Reshaping a minibinder against endoribonuclease L-PSP

The starting design is a 94-residue minibinder that lays its second and third helices against a largely helical face of the target, endoribonuclease L-PSP. All structures and binding effects here are computed, and none has been tested experimentally.

Target sequence: MERTAVNPWDWSIKLGYNQAETIGGTTRQVVCAGQTAMDEEGNPQHPGDMRAQISLALDNLEAVLKAAEMDLSNVIKLGVYATDVDEALKNFDLMGMRFGQHQVAPPMTLLGVTRLAIPGLLFEIEATAAA

Starting binder: DLEDIYEEFREALEEELEELREEGEEDGILFLLAFDASINRTFREILEENDLSEEEKEEFLEAAEEISQEFQQEIRRDYLYEDEDGRLYLRPRQ

Predicted structure:
């Protein structure tokens, strides 16, 4: 897989994401469902705790990728949804460290939403990955 | 020698926080985002400068998340205030 950052301007690089990436030479893709702070039995965890929910959502994303024989280095696009964008941003150091450990900065969209589908959830992350 | 690495991370973040406070008054969320960028850069620099095993990298990640949380809590408590609408501001100093 070839991956090349595309940044006609550079302000987002220091915020941890590229404006775009060209992706070529892939043999397969994994399109992930959104991941949230759910345990293995489908019960929401950490009510009221954005940081713990981000951490668990990232753990779940990594578990889904691992089941597909991938990891965060394969992520080529992120969608991120939060019920309170400011609270999510206060805890975005978690995002930066997890993806930075894999030396990737995939293009990302972060949006505020009125609520997530299951009561108590504050944060959702969906990824597209490729190899 | 992970304890030395954890202390290096803390010391670097103290230095970054001091520099950001000197840059002037800013919106509280923008201040936190600038510090998050410093956390990420510092974390990656330490990983690049040290030859850590995969197990050591995972241990450092867990410690770095806790250390970062301590700084985030300190910043919110000591350097920011929140108005009645939930908007964050940098506290006036002198």
């Amino acid at each position: 897989m070839e991956r090349t950052a595309v940044n006609p301007w550079d302000w987002s690089i220091k915020l941890g994401y590229n404006q775009a990436e060209t992706i070529g030479g892939t043999t397969r893709q994994v399109v992930c469902a959104g991941q949230t702070a759910m345990d293995e039995e489908g019960n929401p965890q950490h009510p009221g705790d954005m940081r713990a929910q981000i951490s668990l959502a990232l753990d779940n994303l990594e578990a889904v990728l691992k089941a597909a024989e991938m990891d965060l280095s394969n992520v080529i696009k992120l969608g991120v949804y939060a019920t309170d964008v400011d609270e999510a941003l206060k805890n975005f150091d978690l995002m930066g460290m997890r993806f930075g450990q894999h030396q990737v900065a995939p293009p990302m969209t972060l949006l505020g939403v009125t609520r997530l589908a299951i009561p108590g959830l504050l944060f959702e992350i969906e990824a597209t990955a490729a190899a | 020698d992970l304890e030395d690495i954890y202390e290096e991370f803390r010391e670097a973040l103290e230095e970054e926080l001091e520099e950001l406070r000197e840059e002037g008054e800013e919106d509280g969320i923008l201040f936190l985002l600038a510090f998050d960028a410093s956390i990420n850069r510092t974390f990656r620099e330490i990983l690049e400068e040290n030859d850590l095993s995969e197990e050591e990298k995972e241990e450092f990640l867990e410690a770095a998340e806790e250390i970062s949380q301590e700084f985030q809590q300190e910043i919110r408590r000591d350097y920011l205030y929140e108005d009645e609408d939930g908007r964050l501001y940098l506290r006036p100093r002198q």

Binder helix 2 runs from target Asp86 and Leu89 past Gly96 and Met97 to Gln101, while helix 3 meets target Arg51, Lys90, Asp93 and Arg98. Each step makes substitutions in the binder and is compared with the parent sequence, the best design so far.

Step 1. Binder Ile29 rests on target Asp86 and Leu89. Does the I29H variant bind less or more avidly than the parent sequence?

Prediction: About equally, so Ile29 stays. Histidine keeps both contacts and hydrogen-bonds to Asp86, suggesting that this position accepts a polar side chain.

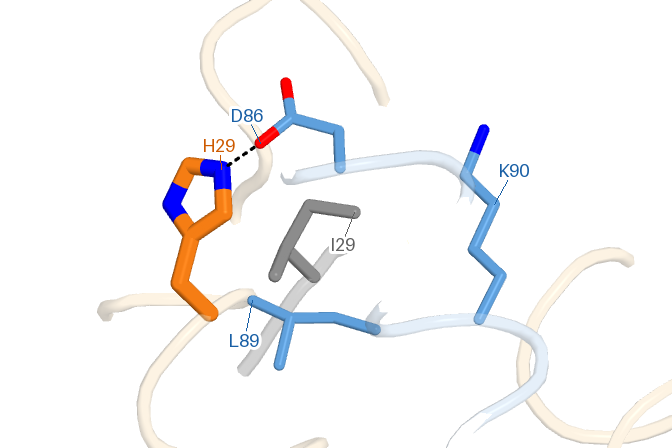
I29H beside target Asp86, Leu89 and Lys90, with the old side chain gray, the new one orange and target residues blue. Here and below, any dashes link polar atoms that lie close in one sampled model; the discussion ignores those that don't recur across predictions.

Step 2. Binder Gln72 grazes target Lys90 and Asp93. Does Q72L damage the interface?

Prediction: Yes, binding likely suffers, and Gln72 stays. The variant cannot be placed reliably on the target. A hydrocarbon side chain may be a poor neighbor for these charged residues.

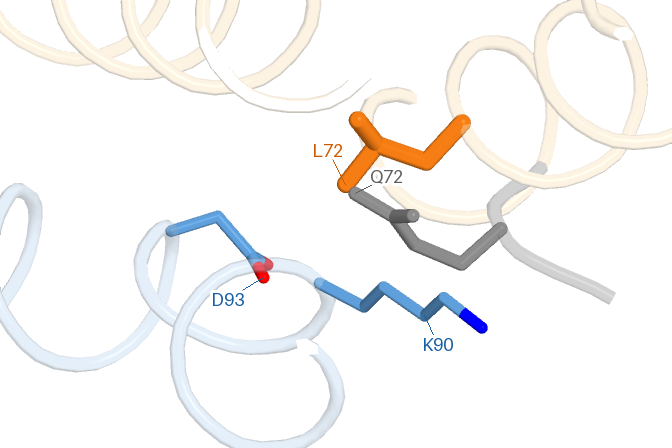
Q72L near target Lys90 and Asp93.

Step 3. Binder Leu33 contacts target Leu89, and binder Ala37 skims target Lys14. What consequence does L33V/A37E have for binding?

Prediction: Little or none, and the pair is dropped. Val33 touches target Leu15 as well as Leu89, probably preserving the hydrophobic fit. Glu37 lies against Lys14 without forming a salt bridge.

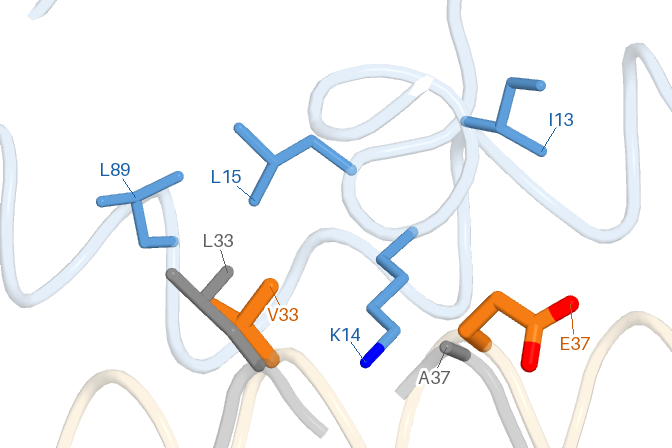
L33V/A37E with target Lys14, Leu15 and Leu89.

Step 4. Binder Leu61 rests on target Met97. Binder Arg76 forms a salt bridge with target Glu87 but also sits against the positive Lys90. Does L61A/R76D bind less or more avidly?

Prediction: More avidly, and this becomes the parent sequence. Asp76 forms a salt bridge with Lys90, while Ala61 only brushes target Gln101 and binder Glu65 loses its bridge to target Arg98. Turning repulsion into attraction at Lys90 could explain the gain, though the two substitutions are not separated here.

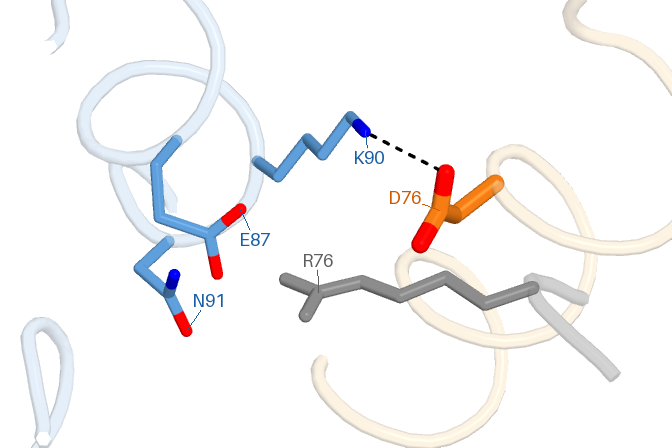
R76D beside target Glu87 and Lys90.

Step 5. Binder Glu48 hardly reaches target Gln103. Does E48R harm the interface?

Prediction: No, binding likely holds, and the parent sequence stands. Arginine makes equally little contact, so charge seems unimportant at this fringe.

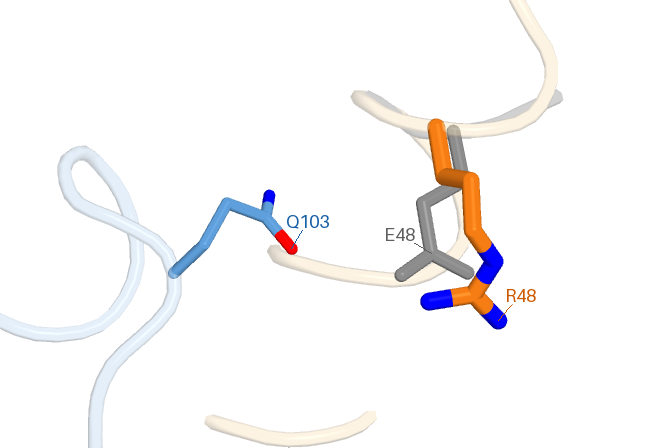
E48R near target Gln103.

Step 6. Binder Leu32 lies against target Leu89 and Lys90, and binder Ile39 against target Asp93. What does L32Q/I39P do to binding?

Prediction: Binding becomes much weaker, and the pair is discarded. No dependable pose emerges. Proline may disrupt helix 2, and glutamine gives up hydrophobic surface, so either or both could be responsible.

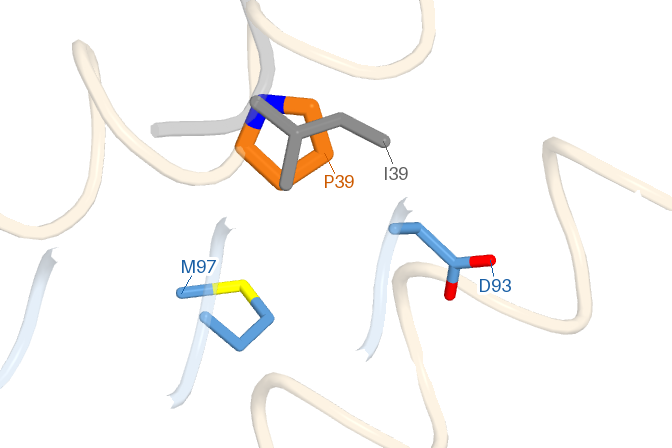
I39P near target Asp93 and Met97.

Step 7. Binder Leu32 and Leu33 both touch target Leu89, with the first also meeting Lys90 and the second Leu15. Does L32M/L33N bind less or more avidly?

Prediction: Less avidly, so both leucines stay. Met32 retains only Lys90, and Asn33 scarcely touches the target leucines. Poorer coverage of this hydrophobic patch is the likely cost.

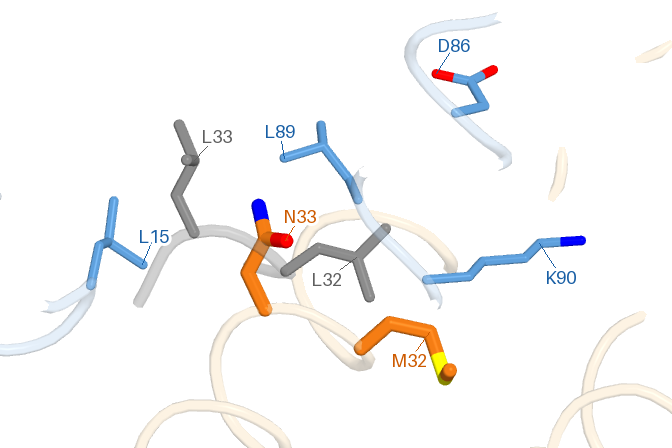
L32M/L33N with target Leu15, Leu89 and Lys90.

Step 8. Binder Asn40 hydrogen-bonds to the backbone of target Gly96, and binder Asp76 pairs with target Lys90. Does N40S/D76R damage the interface?

Prediction: Yes, binding likely suffers, and neither is kept. The model finds no convincing pose. Serine may be too short to reach Gly96, and arginine would return a positive charge to the vicinity of Lys90.

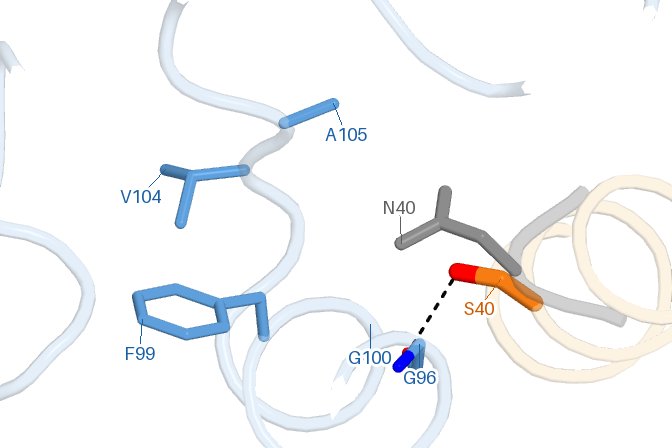
N40S near target Gly96, Gly100 and Val104.

Step 9. Binder Asp36 touches target Phe92 and hydrogen-bonds to the Gly96 backbone. What consequence does D36S have?

Prediction: Binding becomes stronger, and Ser36 joins the parent sequence. Serine hydrogen-bonds to the Phe92 backbone, and binder Ile39 gains contact with Gly96. A small, neutral side chain probably fits better here, close to the negative target Asp93.

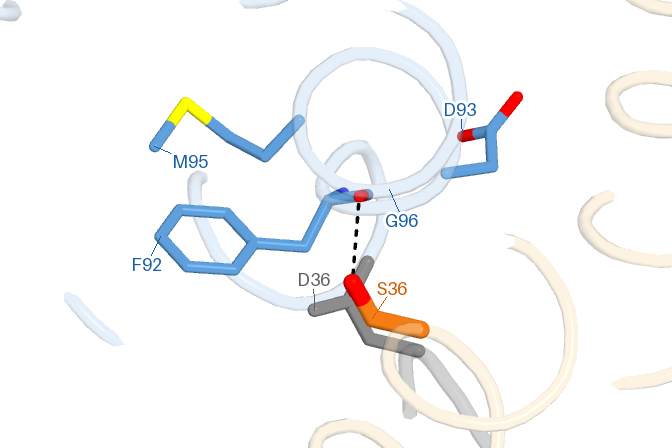
D36S among target Phe92, Asp93 and Gly96.

Step 10. Binder Ala34 lightly touches target Lys14 and Leu15. Does A34F bind less or more avidly?

Prediction: Less avidly, so alanine stays. The ring presses on both residues, but binder Leu30 loses contact with Leu15. Its bulk may disturb the existing fit.

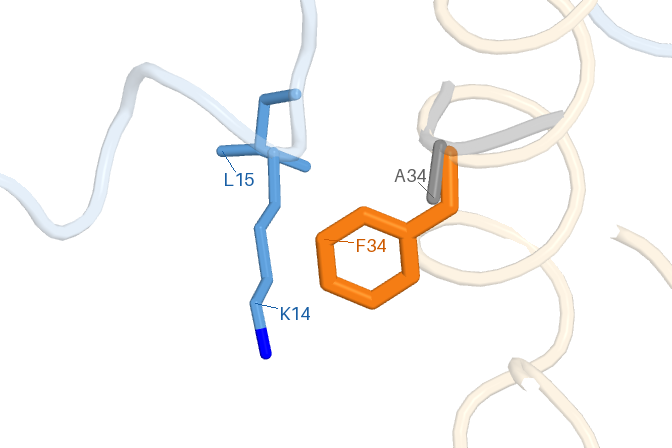
A34F against target Lys14 and Leu15.

Step 11. Binder Ala61 now contacts target Gln101. Does A61L, a return to the original residue, harm the interface?

Prediction: No, it likely benefits binding, and is carried forward. Leucine also contacts Gln101, while binder Glu65 regains its salt bridge with target Arg98 and binder Ser68 its hydrogen bond to target Asp93. The larger side chain may help seat helix 3, which suggests that the gain in step 4 came from R76D.

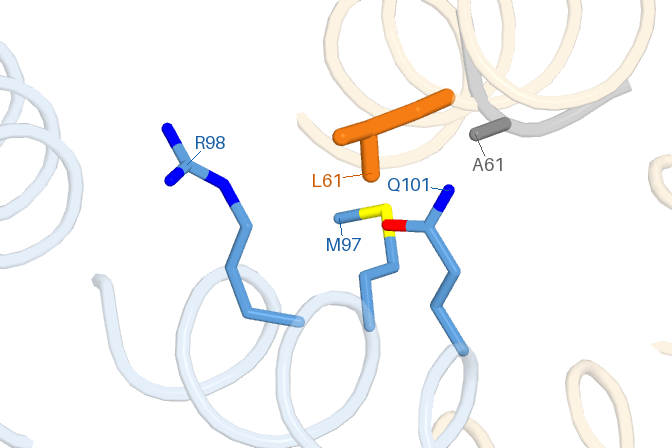
A61L near target Met97, Arg98 and Gln101.

Step 12. Binder Gln69 lies against target Arg51. What does Q69T do to binding?

Prediction: Binding becomes weaker, and Gln69 stays. Threonine hydrogen-bonds to Arg51, but binder Gln72 loses contact with target Lys90. A beta-branched residue may suit the helix less well, though the cause is uncertain.

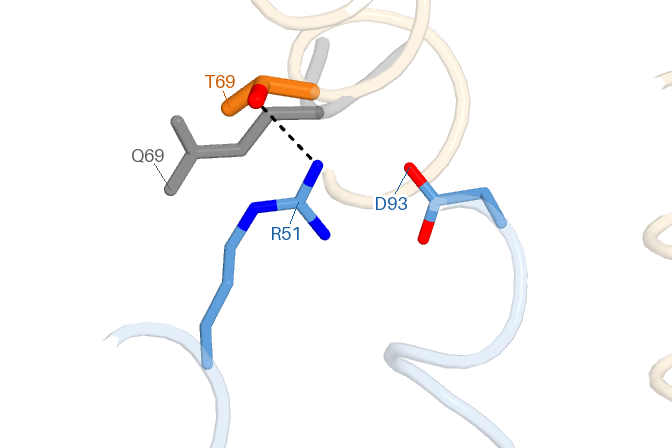
Q69T near target Arg51 and Asp93.

Step 13. Binder Ile29 touches target Asp86 and Leu89, and binder Asp76 forms its salt bridge with target Lys90. Does I29D/D76Q bind less or more avidly?

Prediction: More avidly, and both enter the parent sequence. Gln76 rests on Lys90 and hydrogen-bonds to its backbone, a bond that binder Gln72 gives up. Asp29 still touches Leu89 but brings a like charge near Asp86. The contacts do not clearly explain the gain, and neither substitution can be credited alone.

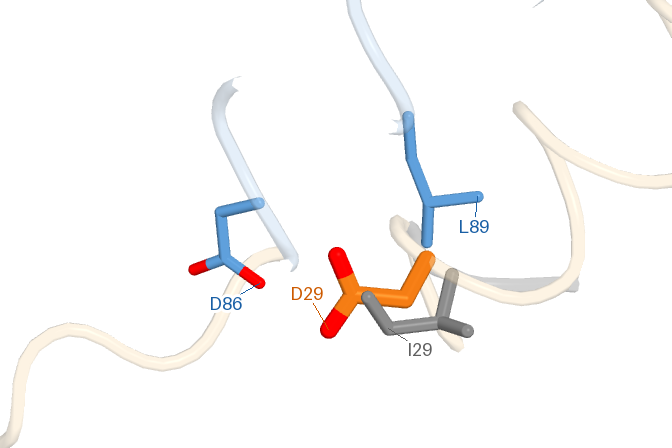
I29D beside target Asp86 and Leu89.

Step 14. Binder Arg44 contacts target Gly100 and hydrogen-bonds with target Gln103, while binder Gln69 meets target Arg51. Does R44K/Q69T damage the interface?

Prediction: No, binding likely holds, and the parent sequence stands. Lys44 touches target Gln103 and Val104 without those hydrogen bonds. Thr69 again bonds to Arg51, while binder Glu65 loses its bonds to target Arg51 and Arg98. Why Q69T is tolerated in this setting is unclear.

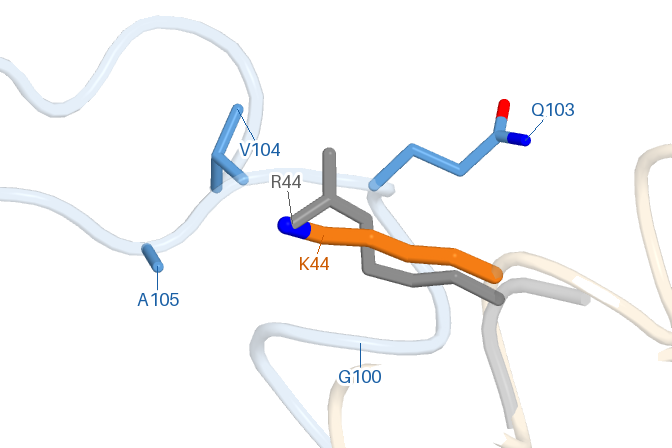
R44K near target Gly100, Gln103 and Val104.

Step 15. Binder Arg44 still meets target Gly100 and Gln103, whereas binder Arg87 has no lasting contact with the target. What consequence does R44K/R87N have?

Prediction: Binding is about unchanged, and the pair is dropped. Lys44 lies along target Gly100, Gln103 and Val104, and Asn87 stays out of the interface. Arginine's hydrogen bonds at position 44 appear dispensable.

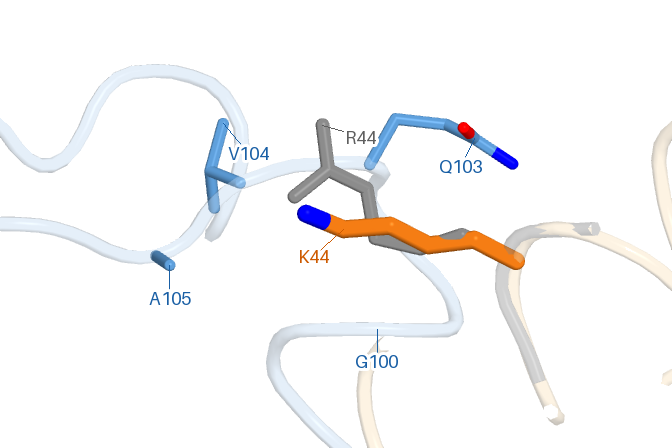
R44K alongside target Gly100, Gln103 and Val104.

Step 16. Binder Ala37 touches target Leu15, and binder Gln76 bonds to the backbone of target Lys90. Does A37F/Q76E bind less or more avidly?

Prediction: Far less avidly, and neither is kept. Phe37 contacts target Lys14 and Leu15, and Glu76 forms a salt bridge with Lys90, but binder Asp29, Leu30 and Leu32 lose their contacts with the target leucines. The ring may pry helix 2 away, echoing A34F, although a contribution from Glu76 cannot be excluded.

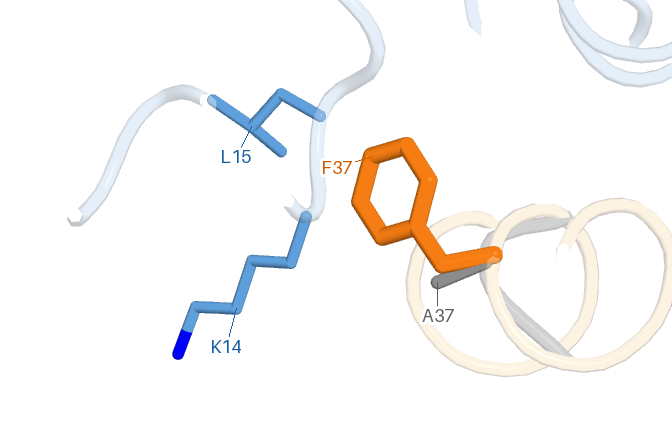
A37F near target Lys14 and Leu15, with the old binder overlaid on the new pose.

The best design comes from step 13 and differs from the start by I29D/D36S/R76Q. It has a confidently modeled interface and is predicted to bind far better than the starting design.

Final binder: DLEDIYEEFREALEEELEELREEGEEDGDLFLLAFSASINRTFREILEENDLSEEEKEEFLEAAEEISQEFQQEIQRDYLYEDEDGRLYLRPRQ

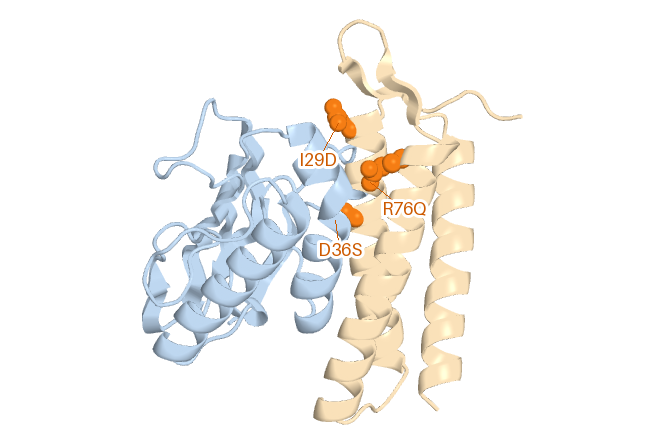
The final complex, with the target pale blue, the binder pale orange and side chains that differ from the start as orange spheres.

The predictions favor hydrophobic side chains at binder positions 30, 32 and 33 to cover target Leu15 and Leu89, with Ile39 and Phe43 over target Met97. Between them, a small, neutral Ser36 bonds to the target backbone, as does Asn40 farther along. On helix 3, they favor leucine at 61 and polar residues at 65, 68, 69 and 72, facing target Arg51, Asp93 and Arg98. Position 76, beside target Lys90, appears to suit glutamine or aspartate better than arginine, while positions 29, 44 and 48 allow some variety.

The predictions argue against bulky rings at 34 and probably 37, leucine at 72, and combinations that put proline in helix 2 or polar residues at 32 or 33. An added hydrogen bond or salt bridge does not by itself improve predicted binding, especially when the packing on the target's leucines is lost.